The target was the small subunit of bacterial exodeoxyribonuclease 7.

Target sequence: MNKKLKITDEIKKLSFEEALSELEQIVENLERGDIELEDSISIYEKGVILKAHCEDKLKTAKMKIDKIISHPDGDFSSEPLDEI

Starting nanobody, numbered sequentially along the chain: EVQLLESGGGLVQPGGSLRLSCAASGRTSRLRTMGWFRQAPGKGREFVATISLRGGSTYYGDSVKGRFTISRDNSKNTAYLQMNSLRAEDTAVYYCAAINISFPKGTSPSLYRYWGQGTQVTVSS

All structures and outcomes here come from computed predictions of the interface, and no affinity was measured.

## Design 1

S102T/S110L, both in the nanobody's CDR3, came out behind the starting sequence in the prediction. The changes added bulk at two serines, but neither sequence had a reliable binding pose, so contacts could not explain the difference. The start remained the running best.

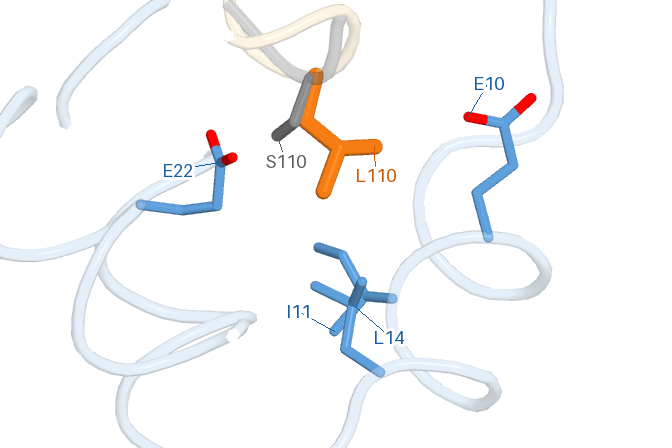
S110L near target Glu10, Ile11, Leu14 and Glu22, with the old binder overlaid on the new pose and the old side chain in gray, the new in orange and the target's residues in blue. These views use one predicted model apiece and draw its polar contacts as dashes; the text follows the consensus of the predictions, so the two can differ.

## Design 2

P104K/L111G/R113W left predicted affinity about the same and was not kept. It removed a rigid proline, stripped away a leucine side chain and moved a positive charge within CDR3, yet the model still could not place the binder confidently.

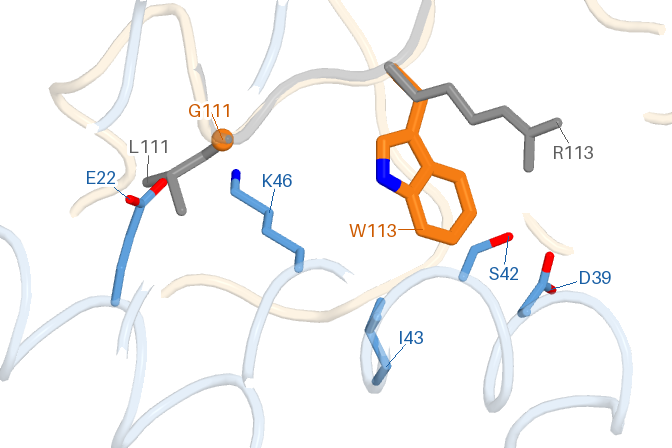
R113W and L111G near target Glu22, Asp39, Ser42, Ile43 and Lys46, with the old binder overlaid on the new pose.

## Design 3

With R30Q/K105R/Y112F, predicted affinity decreased. The binder lost a positive charge in CDR1, while the two CDR3 changes were conservative. No dependable pose emerged to show which mattered, and the start was retained.

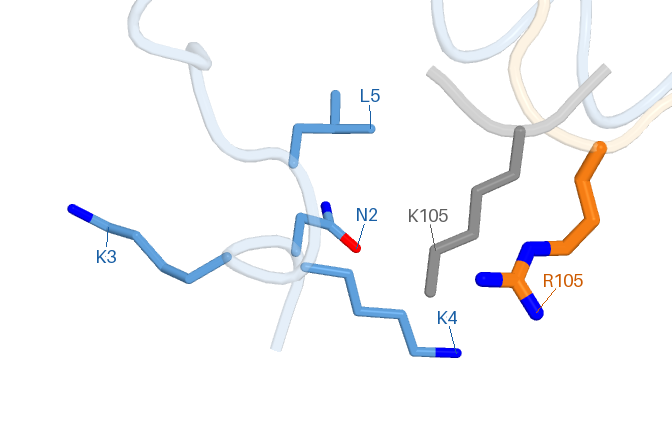
K105R near target Asn2, Lys3, Lys4 and Leu5.

## Design 4

R54S/I99F was predicted to bind more weakly than the start and was dropped. Removing an arginine from CDR2 may have reduced attraction to this acidic target, but CDR3 also gained an aromatic ring, and the binding mode remained unresolved.

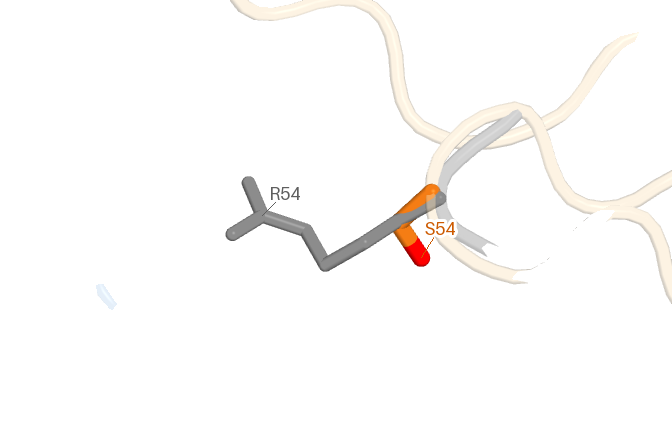
R54S, with the old binder overlaid on the new pose and no target residue close enough to draw.

## Design 5

I99L/S108D/L111I was predicted to be damaging. Two changes only altered hydrophobic branching, and the third added a negative charge to CDR3. That charge was a plausible liability against an acidic surface, though no trustworthy pose supported the idea. The start stayed in place.

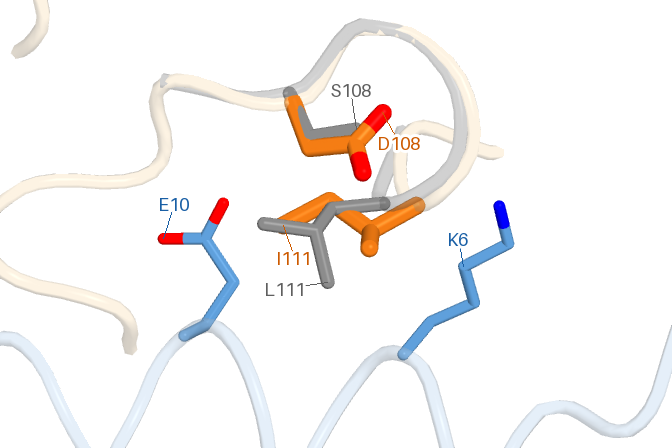
L111I and S108D near target Lys6 and Glu10, with the old binder overlaid on the new pose.

## Design 6

N100G/F103L/L111I increased predicted affinity and became the running best. A defined pose appeared for the first time, with CDR3 lying against the target's helices. Binder Gly100 made a backbone hydrogen bond to target Gln25, Leu103 grazed target Ile43, and Ile111 packed against target Asp39 and Ile43.

Glycine may have let the backbone approach the helix, while the aliphatic side chains suited the exposed isoleucine. No change could be credited alone, and L111I had also been part of the unsuccessful design 5.

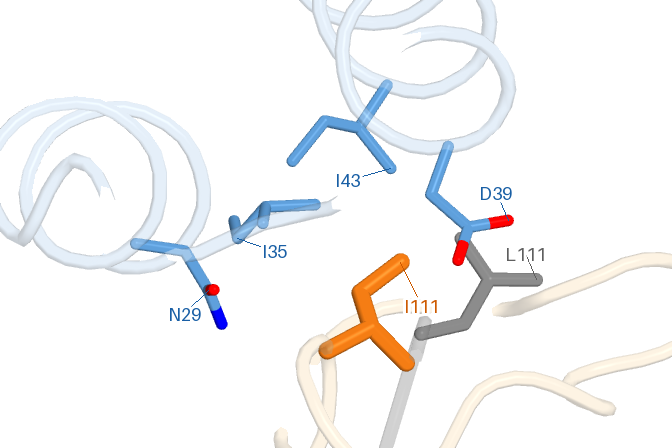
L111I near target Asn29, Ile35, Asp39 and Ile43.

## Design 7

I99R/S102K came out far behind the running best in the prediction. Binder Ile99 had lightly touched target Asn29, and the backbone of Ser102 had hydrogen-bonded to target Glu22 and Lys46. The variant had no reliable pose. Long cationic side chains may have crowded this close approach, and Lys102 could have been repelled by target Lys46. Design 6 was retained.

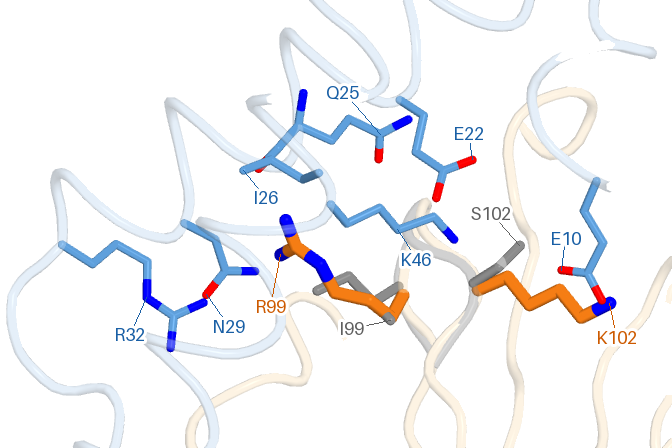
S102K and I99R overlaid on the earlier pose, with target residues including Glu22, Gln25, Asn29, Arg32 and Lys46.

## Design 8

Predicted affinity decreased with I99S/S110R, which was set aside. In the running best, binder Ile99 brushed target Asn29 and Ser110 made a backbone hydrogen bond to target Arg32. The new pose was too uncertain to assign contacts, so the loss of a hydrophobic side chain could not be separated from the gain of a charged one.

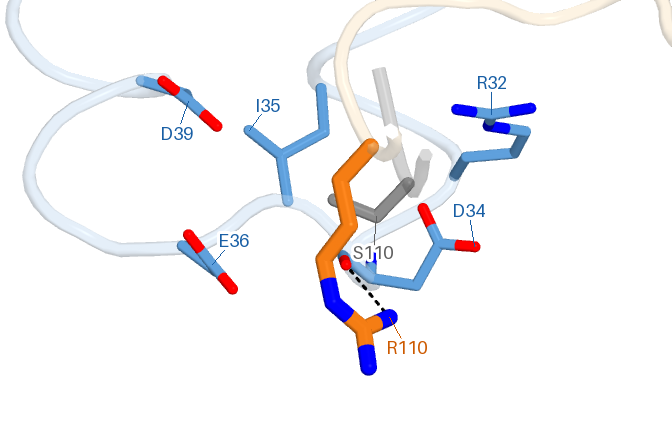
S110R near target Arg32, Asp34, Ile35, Glu36 and Asp39.

## Design 9

S108N/I111W was predicted to bind much more weakly and was discarded. Binder Ser108 had hydrogen-bonded to target Asp39, and Ile111 had rested on target Asp39 and Ile43. The model no longer settled on a pose. Tryptophan was perhaps too large for the space isoleucine filled, although asparagine could also have disturbed the hydrogen bond.

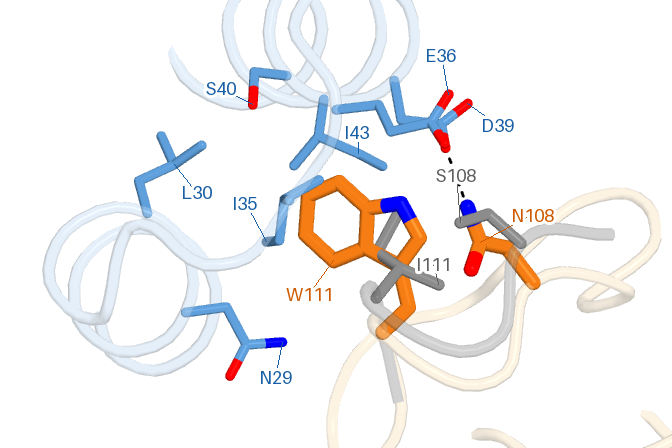
I111W and S108N with target residues including Ile35, Glu36, Asp39 and Ile43.

## Design 10

S108A/I111V/Y112L came out behind design 6 in the prediction and was not kept. Alanine removed the hydroxyl available to bond with target Asp39, valine shortened the side chain that packed on target Asp39 and Ile43, and leucine replaced a tyrosine that only skimmed target Arg32. These losses may together have explained why the pose became uncertain.

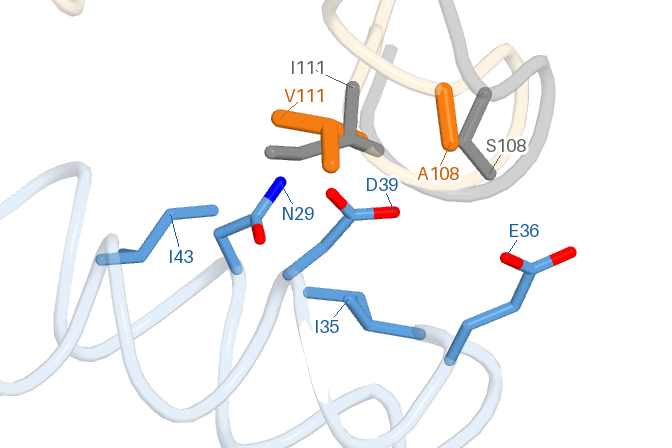
I111V and S108A near target Asn29, Ile35, Glu36, Asp39 and Ile43.

## Design 11

The pair S102A/S110E lowered predicted affinity, leaving design 6 as the running best. Both binder serines had made backbone hydrogen bonds, Ser102 to target Glu22 and Lys46 and Ser110 to target Arg32. The replacements could in principle have kept them, but no credible pose remained. Glu110 may have been repelled by the nearby target Asp34, Glu36 and Asp39.

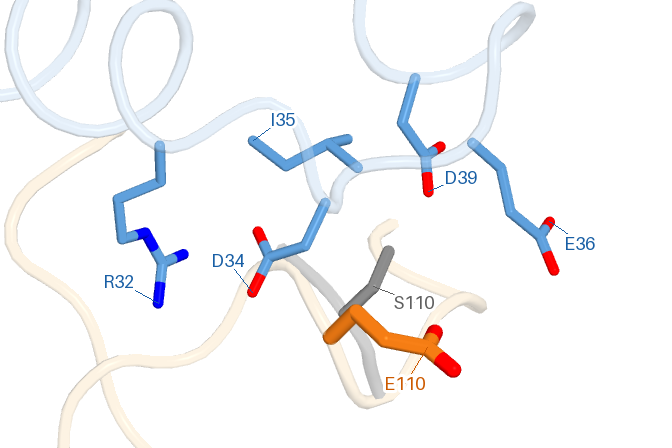
S110E near target Arg32, Asp34, Ile35, Glu36 and Asp39.

## Design 12

R32E/G100V/Y112R was predicted to be severely damaging and was dropped. The binder's Arg32, in CDR1, had lain at the edge of target Glu18 and Glu22, so reversing its charge probably introduced repulsion. Valine added a branched side chain where Gly100 had bonded to target Gln25. Arg112 put a positive charge where tyrosine had grazed the target's own Arg32. Any of these could have caused the loss of a defined pose.

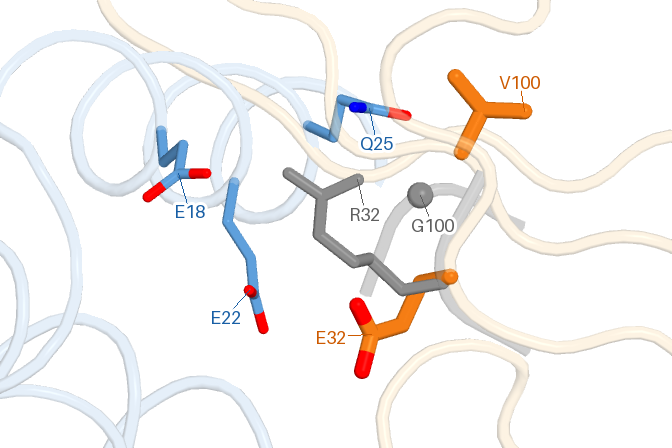
R32E and G100V overlaid on the earlier pose, near target Glu18, Glu22 and Gln25.

## Design 13

S108R/S110R produced a large increase in predicted affinity and became the running best. Where Ser108 had hydrogen-bonded to target Asp39, binder Arg108 formed salt bridges with Glu38 and Asp39 and packed along Glu36, Glu38 and Asp39. Binder Arg110 kept the backbone hydrogen bond to target Arg32, added a hydrogen bond to the backbone of target Asp34, and packed on target Ile35.

Arginine's reach and charge appeared well suited to this acidic loop and the start of the following helix. S110R had come out behind when paired with I99S in design 8, so its value was not established independently of its partner.

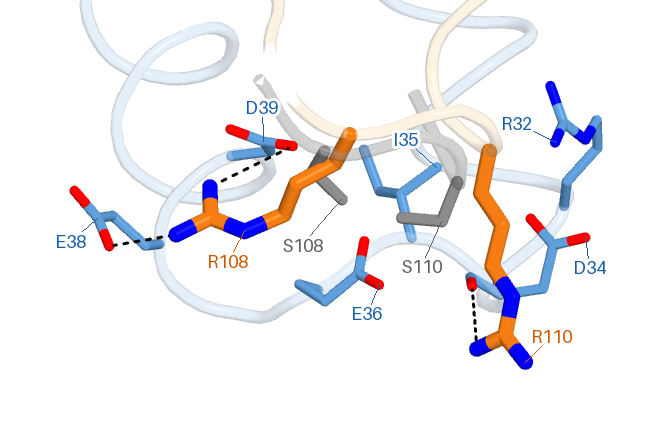
S110R and S108R near target Arg32, Asp34, Ile35, Glu36, Glu38 and Asp39.

## Design 14

M34R/G106L was predicted to be advantageous and replaced design 13 as the running best. Neither binder position, in CDR1 and CDR3 respectively, made steady contact with the target before or after. Instead, the unchanged binder Arg30 gained packing and a backbone hydrogen bond with target Gln25, along with a salt bridge to target Glu28. The effect was probably indirect, perhaps through loop shape or overall charge.

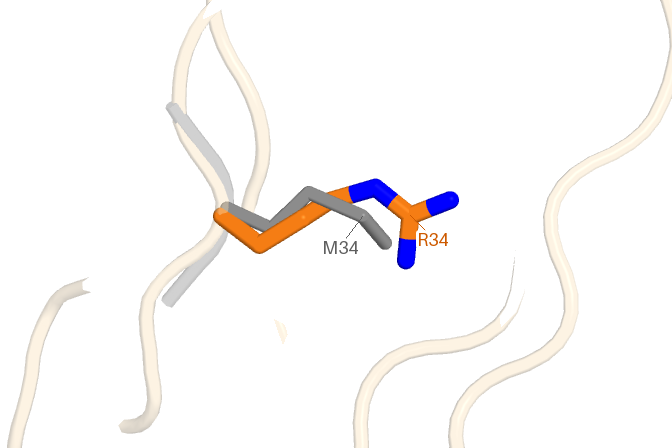
M34R, with no target residue close enough to draw.

## Design 15

With I99H/R113D, predicted affinity fell sharply, and design 14 was retained. Binder Asp113 turned a like-charge encounter with target Arg32 into a salt bridge, while His99 lost isoleucine's slight contact with target Asn29. Elsewhere, binder Arg32 gained packing on target Glu22, and binder Leu106 on target Asp39 and Ile43.

However, binder Gly100 lost its hydrogen bond to target Gln25, Ile101 lost its packing on the same residue, and Arg108 no longer packed on target Glu38. CDR3 appeared to have shifted, at a cost that the new salt bridge did not repay.

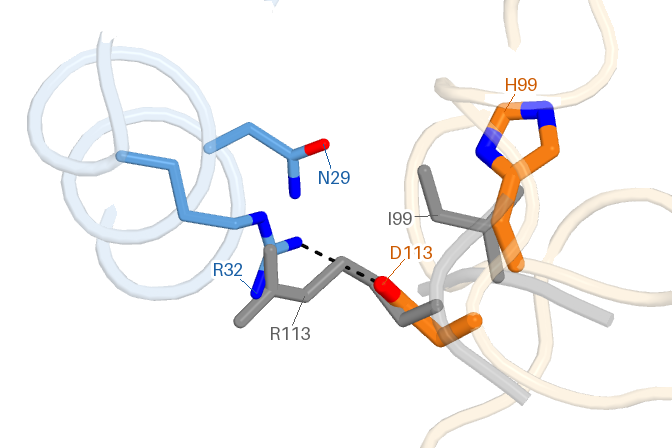
R113D and I99H near target Asn29 and Arg32.

## Design 16

I101T/S102N/R108W came out far behind in the prediction and was not carried forward. Binder Ile101 had packed against target Gln25, Ile26, Asn29 and Ile43, and threonine offered this patch a smaller, more polar surface. Asparagine enlarged the residue whose backbone bonded to target Glu22 and Lys46. Tryptophan could not reproduce the salt bridges from Arg108 to target Glu38 and Asp39. No reliable pose remained, and the individual costs were unresolved.

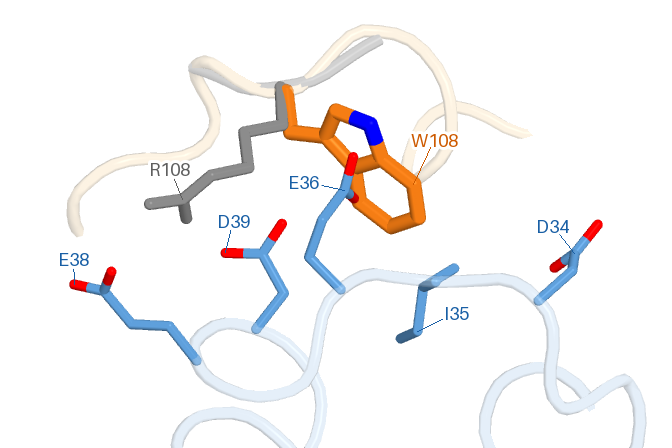
R108W overlaid on the earlier pose, near target Asp34, Ile35, Glu36, Glu38 and Asp39.

## Design 17

R54S/L103R was predicted to bind far more weakly than the running best and was discarded. Binder Arg54 had packed on target Leu14 and formed a salt bridge with target Glu18, a reach that serine lacked. Binder Leu103 had packed on target Ser42, Ile43 and Lys46, where arginine would bring a charge against an isoleucine and a lysine. Either change could have accounted for the model's failure to find a firm pose.

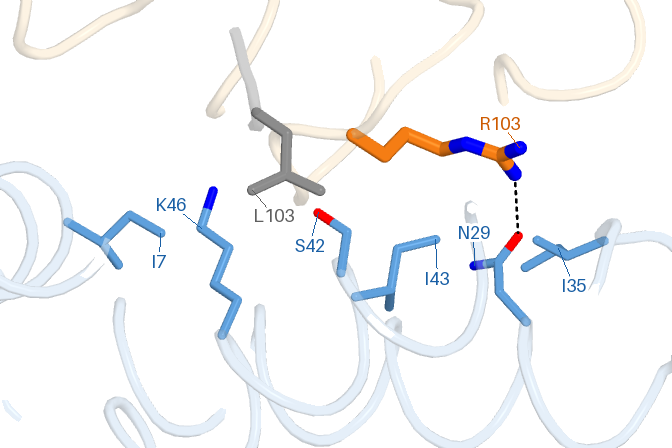
L103R with target residues including Ser42, Ile43 and Lys46.

## What the predictions favored

Design 14 was the best overall, carrying M34R/N100G/F103L/G106L/S108R/S110R/L111I. It was predicted to bind much more tightly than the start, although its interface was modelled with only moderate confidence.

Final sequence: EVQLLESGGGLVQPGGSLRLSCAASGRTSRLRTRGWFRQAPGKGREFVATISLRGGSTYYGDSVKGRFTISRDNSKNTAYLQMNSLRAEDTAVYYCAAIGISLPKLTRPRIYRYWGQGTQVTVSS

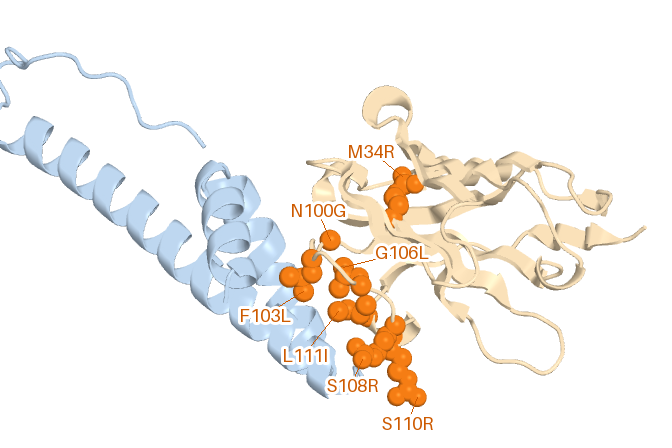
The final complex, with the target in pale blue, the binder in pale orange and side chains that differ from the start as orange spheres.

Because every design combined changes, the preferences at single positions were inferences. At the centre of the interface, the predictions favored aliphatic side chains: binder Ile101 against target Gln25, Ile26, Asn29 and Ile43, Leu103 against target Ser42, Ile43 and Lys46, and Ile111 against target Asp39. Between these, small residues suited binder positions 100 and 102, where glycine and serine made backbone hydrogen bonds to target Gln25 and to target Glu22 and Lys46, respectively.

Around this centre, the predictions favored arginines facing the target's acidic groups. Binder Arg30 paired with target Glu28, binder Arg32 with Glu22, Arg54 with Glu18, and Arg108 with Glu38 and Asp39. Binder Arg110 engaged the target's loop at Asp34 and Ile35.

The predictions argued against removing those arginines, placing acidic residues at binder positions 32, 108 or 110, adding bulk at 100, 102 or 111, and making 101 or 103 polar or charged. They also favored keeping Ile99, since every design that replaced it came out behind despite its slight target contact. Positive charge appeared useful beside the target's acidic patches, provided that the close fit of CDR3 against the helices was preserved.